Side-chain replacements in a minibinder against arsenate reductase

The target was arsenate reductase: MKQIYFLCTGNSCRSQMAEGFAKNIMGDQWKIASAGIERHGLNDNAVKVMHEIGIDISQNQSKLIDRDYLNNCDLVVTLCGDARDKCPMTPNTVRKVHWPLIDPASAEVPENDVLAVFRQVRDEIKNRIIDLTVQEK

The starting binder was a 69-residue miniprotein: NEEEEERTRELFAKAYIFLHRFFLQRGNYEQYDRFMEKYKEIRKIKNKRERYREMERLFAEMQRAARQQ

Modelled complex:
């Protein structure tokens, strides 16, 4: 079974949403996890916007990178530049791709606009996961 | 009404993300600064209909500029 890792800085928003979509869409074909360079806790807005589309990530936890899981991956997806730059070394068998997604938690927008930003990032992640299933078939 | 307010929030969120993804993250700081300034000015417009129209115009302008880079 192929193995994928979604990495971002804090494992709180983007990588958690990516894990949720990937488990929902490709979880019967892939072993799937997410992690961060740091542990920032699960973001409530990420939980909320994923719940809006029927995916429950409320029980997820932010986690540091597991080196054994990382080294056994077929694919590592980095979702921010910090994760790309700080990802530990891996065997040559591990393919890496980068998705340059904005951090919805850091967006400088009025409070009433925050969920709209989360929804746009969520929907971009969904589309990238769908594209990934086509590319990896 | 609530549907109009949500459409406005979506438009502004799309514009914000586009600005960062296609100019800032690609290193086009001149265009990022120019469009971000316009974005901030449009956000200050009090009339809701005018604000929406101005953001639609800005978003279309950004899309054209991104295709030309």
């Amino acid at each position: 079974m192929k193995q994928i890792y979604f990495l971002c800085t804090g494992n709180s928003c983007r990588s958690q949403m990516a894990e949720g979509f990937a488990k929902n869409i490709m979880g019967d074909q892939w072993k799937i996890a997410s992690a961060g360079i740091e542990r920032h806790g699960l973001n409530d807005n990420a939980v909320k916007v994923m719940h809006e589309i029927g995916i429950d990530i409320s029980q997820n936890q932010s986690k540091l990178i597991d080196r054994d899981y990382l080294n056994n991956c077929d694919l590592v997806v980095t979702l921010c530049g910090d994760a790309r730059d700080k990802c530990p070394m891996t065997p040559n068998t591990v393919r890496k791709v980068h998705w340059p997604l904005i951090d919805p938690a850091s967006a400088e927008v009025p409070e009433n606009d925050v969920l709209a930003v989360f929804r746009q990032v969520r929907d971009e992640i969904k589309n990238r996961i769908i594209d990934l299933t086509v590319q990896e078939k | 009404n609530e549907e109009e307010e949500e459409r406005t929030r979506e438009l502004f969120a799309k514009a914000y993300i586009f600005l960062h993804r296609f100019f800032l993250q690609r290193g086009n700081y001149e265009q990022y600064d120019r469009f971000m300034e316009k974005y901030k000015e449009i956000r200050k417009i009090k009339n809701k209909r005018e604000r929406y129209r101005e953001m639609e115009r800005l978003f279309a302008e950004m899309q054209r500029a991104a295709r030309q880079q």

The site combined a loop of the target, including I102 and A107 to P110, with the helix that followed it. In the starting model, the binder's first helix placed A13, Y16 and I17 on a largely nonpolar patch formed by target I102, V109, A116 and V117. Around this patch, binder E6 paired with target R119, binder R21 with target E124, and binder R43, from the second helix, with target D113. Throughout, residues numbered 100 or higher belong to the target.

All structures and effects on binding were computed, and none was tested by experiment.

1. The predicted effect of E6H on binding was strongly detrimental. E6, in the binder's first helix, had formed a salt bridge with target R119, and with histidine there the binder could not be placed reliably on the target. Histidine is shorter and mostly uncharged, so loss of the charge pair was the likely cause.

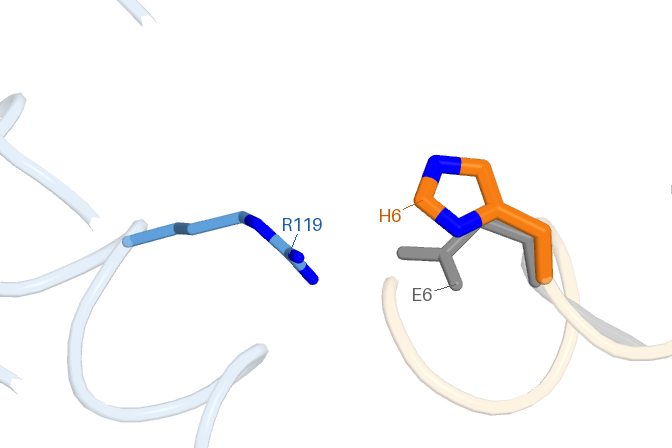
E6H beside target R119, with the old side chain in gray, the new one in orange and the target in blue. The close-ups each come from a single predicted structure, whose polar contacts are dashed; the text counts only contacts that most of the models share.

2. For the binder carrying K14T, modelled association was strongly disfavored relative to the starting design. K14 had lain against target Q120, and the variant gave no dependable bound arrangement. Threonine probably lacked the reach, and its branching next to the backbone also suits a helix poorly.

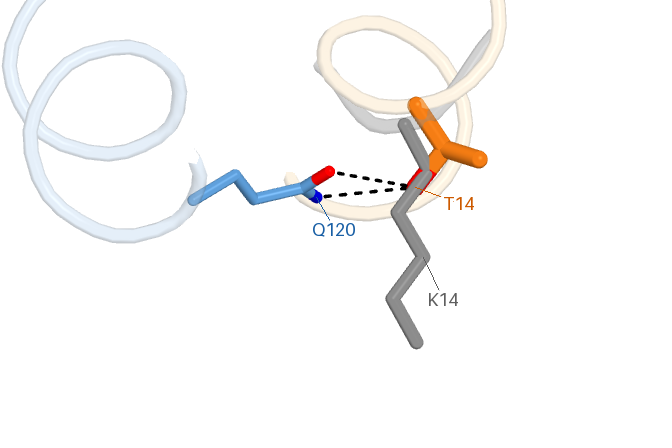
K14T with target Q120.

3. The F12H variant's affinity was estimated to be lower than that of the starting design. F12, in the first helix, had only grazed target D113, yet the binder's position became uncertain with histidine. So marginal a contact did not explain the loss, and F12 stayed.

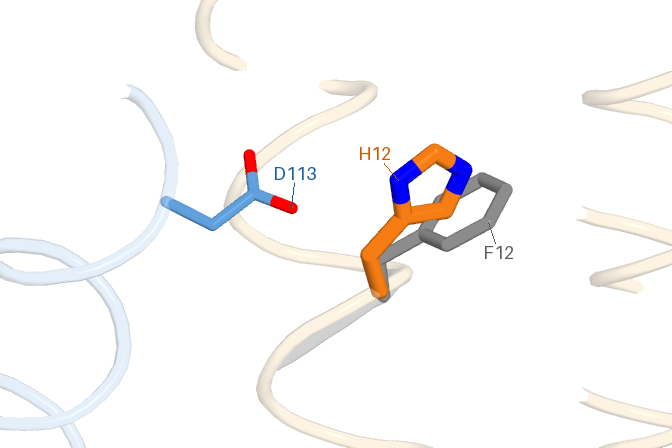
F12H near target D113.

4. Following I17V, the complex was predicted to be much more stable. Isoleucine had touched target I102, V117 and Q120, whereas valine, one carbon smaller, kept I102 and Q120. Further along the first helix, R21 now packed against target E124, and Q25 gained a hydrogen bond to the backbone of target L101. The smaller nonpolar side chain may have let the helix settle closer. I17V was carried forward.

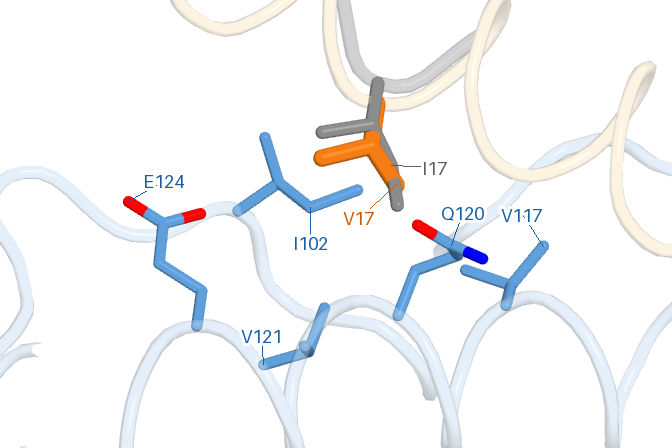
I17V among target I102, V117, Q120, V121 and E124.

5. The computed effect of Q25Y on binding was favorable. Glutamine had rested on target P100 and hydrogen-bonded to the L101 backbone. Tyrosine gave up that bond but spread across P100, L101 and I102, which suggested that covering this nonpolar stretch of loop was worth more. The binder with I17V and Q25Y became the best design so far.

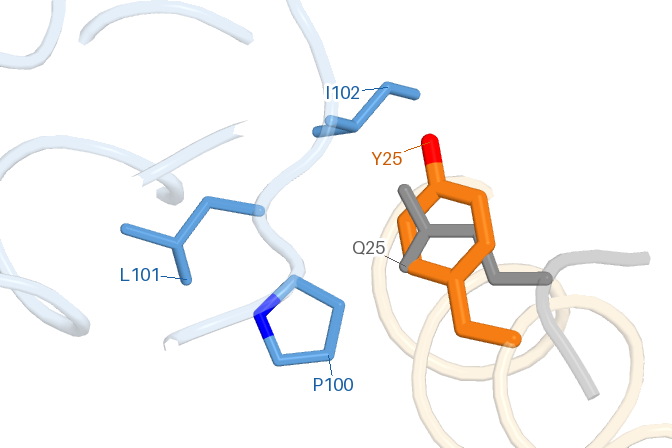
Q25Y with target P100, L101 and I102.

6. With R43K, predicted association was strongly disfavored relative to the best design so far. From the second helix, R43 had lain against target P110 and formed a salt bridge with D113. Lysine kept the charge, yet no reliable complex emerged, so a positive charge alone was apparently no substitute for arginine's broad, flat guanidinium group.

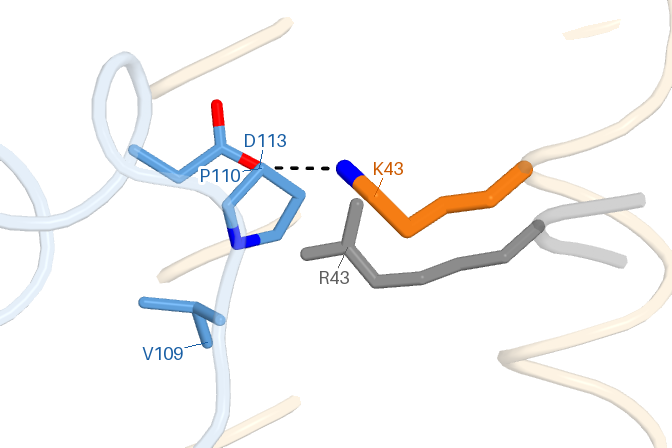
R43K with target V109, P110 and D113.

7. The Y16M variant's estimated affinity was lower than that of the best design so far. Y16 had contacted target I102, A107 and V109 and hydrogen-bonded to the backbone of E108. Methionine retained only I102 and V109. The lost hydrogen bond and reduced coverage of the loop probably accounted for the decline.

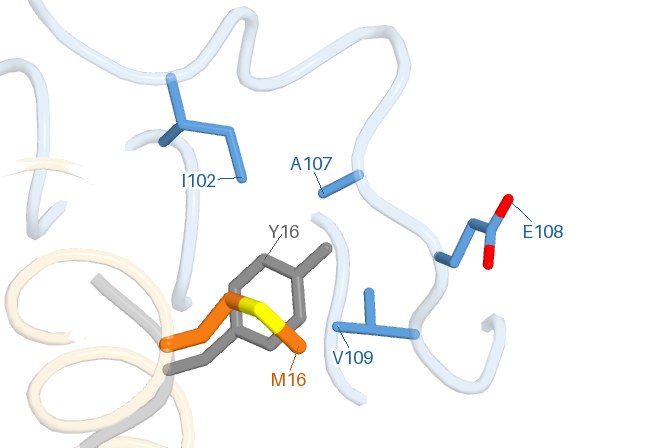
Y16M with target I102, A107, E108 and V109.

8. Following R21M, the modelled complex was about equally stable. R21 had packed against target E124 and formed a salt bridge with it, but also sat near the positive R128. Methionine kept the packing, and binder Y16 picked up contact with target E108. Losing an attraction and a repulsion together may have evened out. R21 was retained.

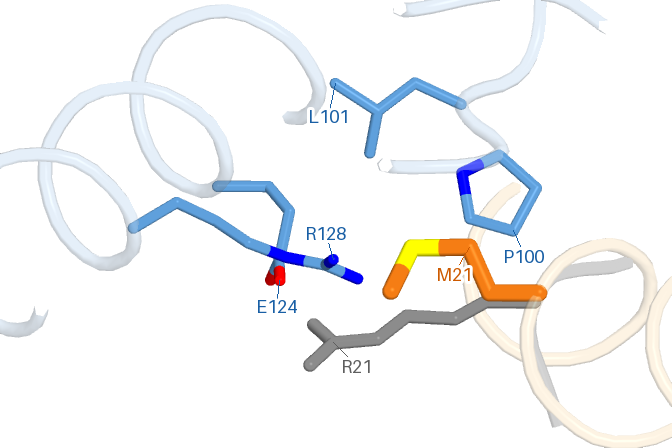
R21M with target P100, L101, E124 and R128.

9. The predicted effect of R9M on binding was severely detrimental. R9, in the first helix, had pressed against target N112 and D113, whereas methionine only brushed these and A116. Added contact between Y16 and target E108 did not compensate. This polar, acidic spot seemed to need a long, positively charged partner.

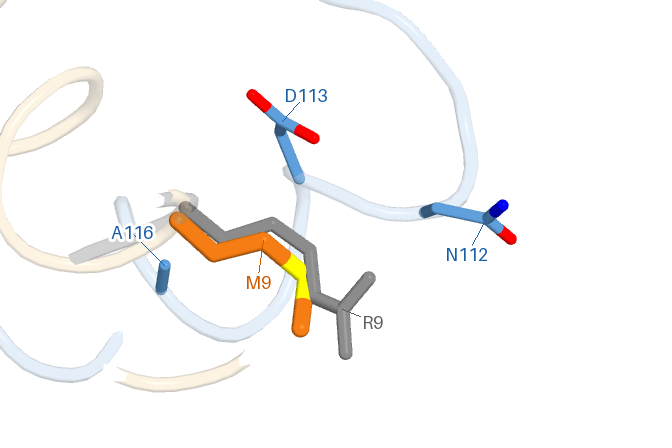
R9M with target N112, D113 and A116.

10. For the binder carrying Y16V, computed association was heavily disfavored relative to the best design so far. No trustworthy bound structure was obtained. Valine could not supply tyrosine's hydrogen bond to target E108 and was probably too short to span I102, A107 and V109. That fitted the milder loss with methionine, which had preserved part of the packing.

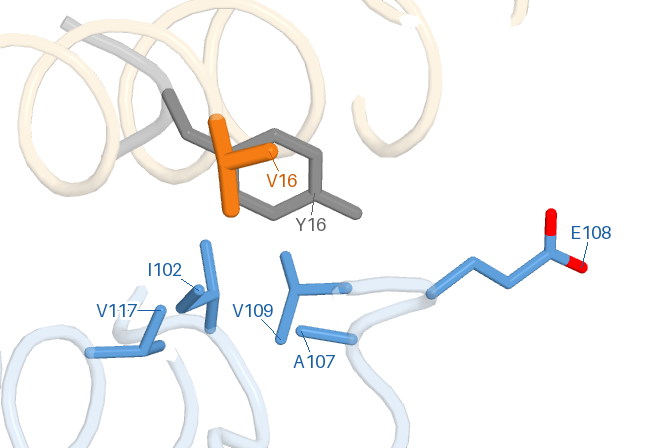
Y16V with target I102, A107, E108, V109 and V117.

11. The V17Q variant's affinity was estimated to be far lower than that of the best design so far. V17 had sat against target I102 and Q120, and with glutamine the binder found no well-defined position. A longer, polar side chain presumably crowded this spot and brought an amide into largely nonpolar surroundings.

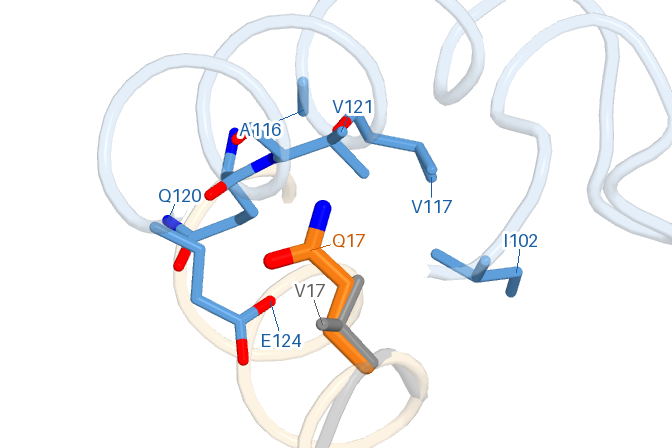
V17Q laid onto the earlier design's pose, with target I102, V117, Q120 and their neighbors.

12. Following F12H, now made in the binder carrying I17V and Q25Y, the complex was predicted to be less stable. Both rings only skimmed target D113, and Y16 gained contact with target E108. The interface again offered no explanation, although phenylalanine may have supported the binder's own fold.

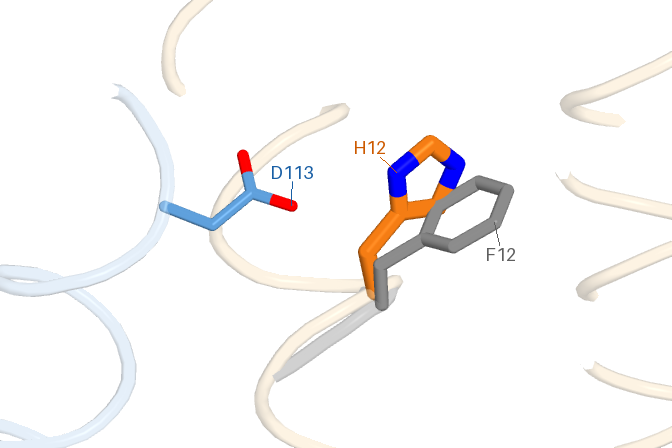
F12H with target D113.

13. The computed effect of R9E on binding was strongly detrimental. Arginine's packing against target N112 and D113 gave way to a negative charge close to D113. Although Y16 gained contact with E108, the salt bridge from E6 to R119 disappeared, as did the contact of Y25 with L101. Local repulsion may thus have disturbed much of the first helix.

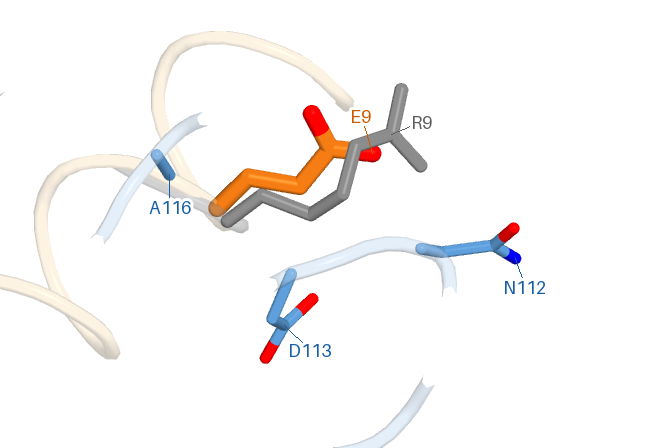
R9E with target N112, D113 and A116.

14. With A13L, modelled association was strongly disfavored relative to the best design so far. The methyl group of A13 had fitted against target A116 and V117, and the leucine variant could not be positioned with confidence. The binder and target helices probably approached too closely here to admit more bulk, even when it was nonpolar.

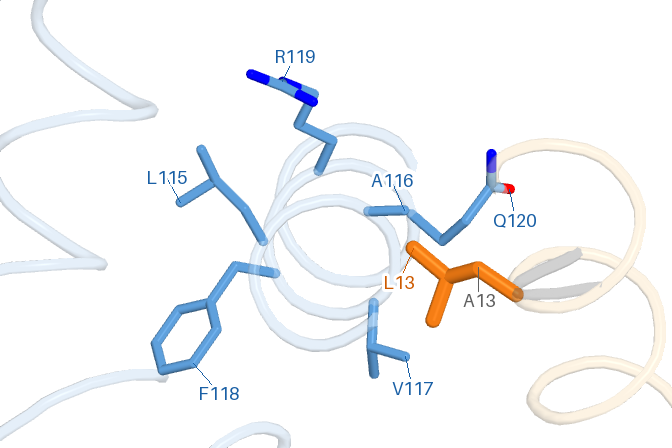
A13L laid onto the earlier design's pose, with target residues L115 to Q120.

15. The Y25M variant's estimated affinity was close to that of the best design so far. Methionine covered target P100, L101 and I102 as tyrosine had, while Y16 gained contact with E108 and binder H20 lost contact with I102. Position 25 appeared to need a sizeable nonpolar surface, though not necessarily a ring. Y25 was kept.

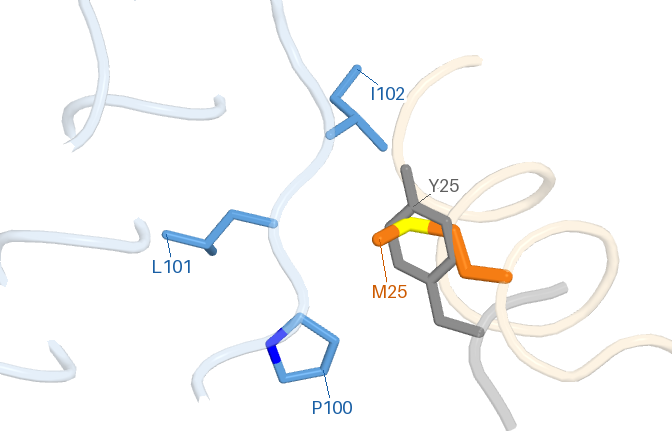
Y25M with target P100, L101 and I102.

16. Following R43A, the predicted complex was less stable. Alanine made no lasting contact with the target, and losing the packing on P110 and the salt bridge to D113 was the likely cost. The contacts did not explain why alanine fared less badly than lysine.

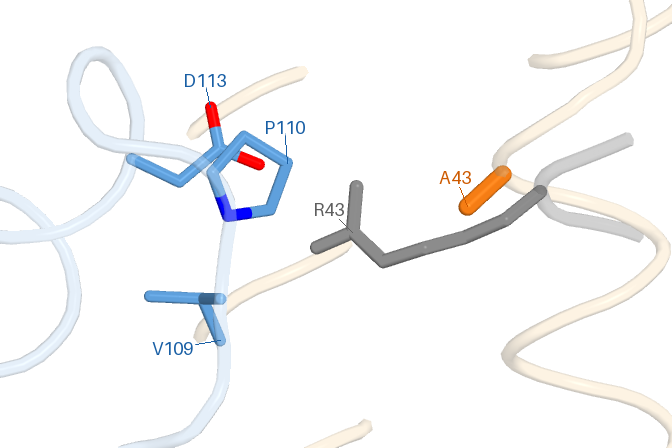
R43A with target V109, P110 and D113.

17. The predicted effect of H20F on binding was favorable. At this position in the first helix, both histidine and phenylalanine lay against target I102. Since the partner was unchanged, the gain probably came from a wholly nonpolar ring suiting isoleucine better than a polar imidazole did. H20F joined I17V and Q25Y in the best design so far.

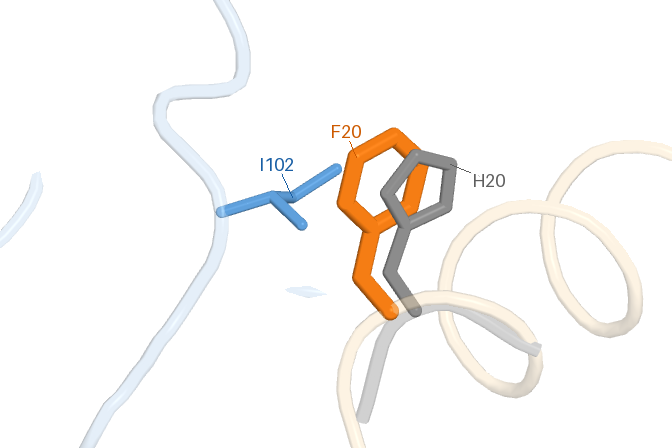
H20F with target I102.

18. For the binder carrying V17N, computed association was strongly disfavored relative to the best design so far. Valine's fit against target I102 and Q120 gave way to an uncertain placement of the binder. Asparagine is close to valine in size, so this result, together with V17Q, pointed to polarity as a liability here.

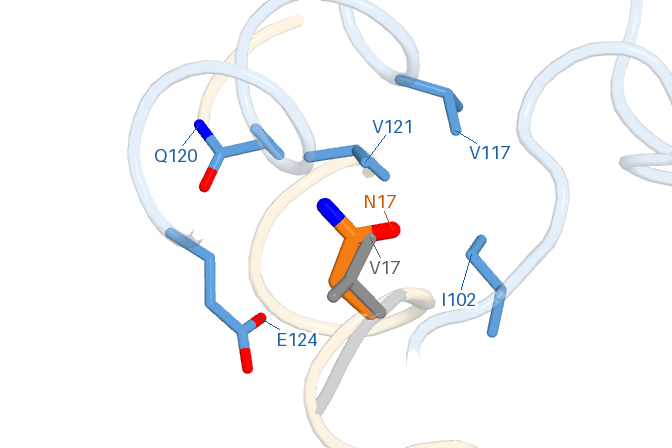
V17N laid onto the earlier design's pose, with target I102, V117, Q120, V121 and E124.

19. The Y39V variant's affinity was estimated to be much lower than that of the best design so far. Y39, in the second helix, had only just reached target V109, and valine made no persistent contact. Elsewhere, R9 lost its packing on N112 and D113, while Y16 left I102, contacted P110 and D113, and hydrogen-bonded to D113. The large ring may have helped hold the binder in its orientation, and Y39 was retained.

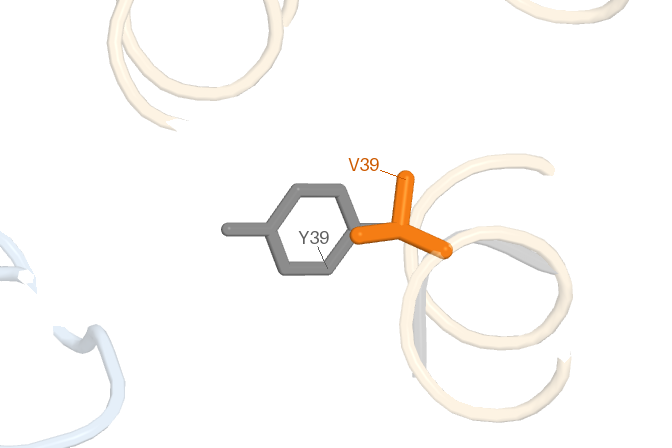
Y39V, with the old binder laid onto the new pose and no target residue near enough to be drawn.

The best design overall carried I17V, H20F and Q25Y. It had a confidently modelled interface and was predicted to bind much better than the starting design.

Its sequence was: NEEEEERTRELFAKAYVFLFRFFLYRGNYEQYDRFMEKYKEIRKIKNKRERYREMERLFAEMQRAARQQ

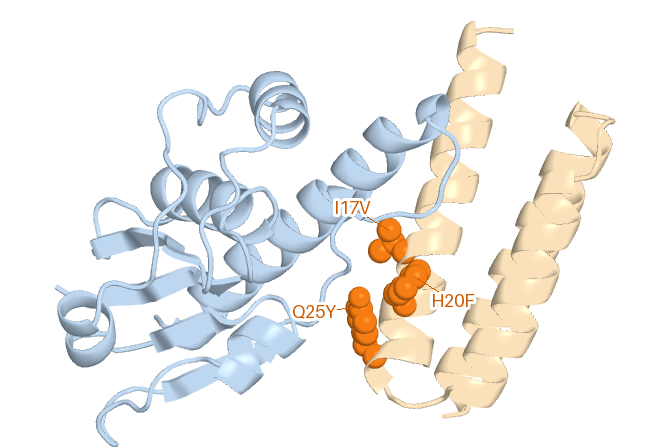
The final complex, with the target in pale blue, the binder in pale orange and the side chains that differ from the start as orange spheres.

Taken together, the predictions favored small nonpolar side chains facing the target helix and larger ones facing the target loop. Alanine suited binder position 13, against A116 and V117, and valine suited position 17, against I102 and Q120. On the loop side, the preferences were tyrosine at 16 for packing and a backbone hydrogen bond, phenylalanine at 20 against I102, and tyrosine or methionine at 25 across P100 to I102.

Around that center, the predictions favored long, charged side chains on the binder: E6 opposite target R119, R9 and R43 near D113, and K14 along Q120. Position 21 accepted methionine as readily as arginine. The changes to avoid were added bulk at 13 or 17, polar amides at 17, smaller side chains at 14 or 16, loss or reversal of charge at 6 or 9 in the forms tried, and lysine or alanine at 43. The predictions also favored keeping F12 and Y39, although neither had much direct contact with the target.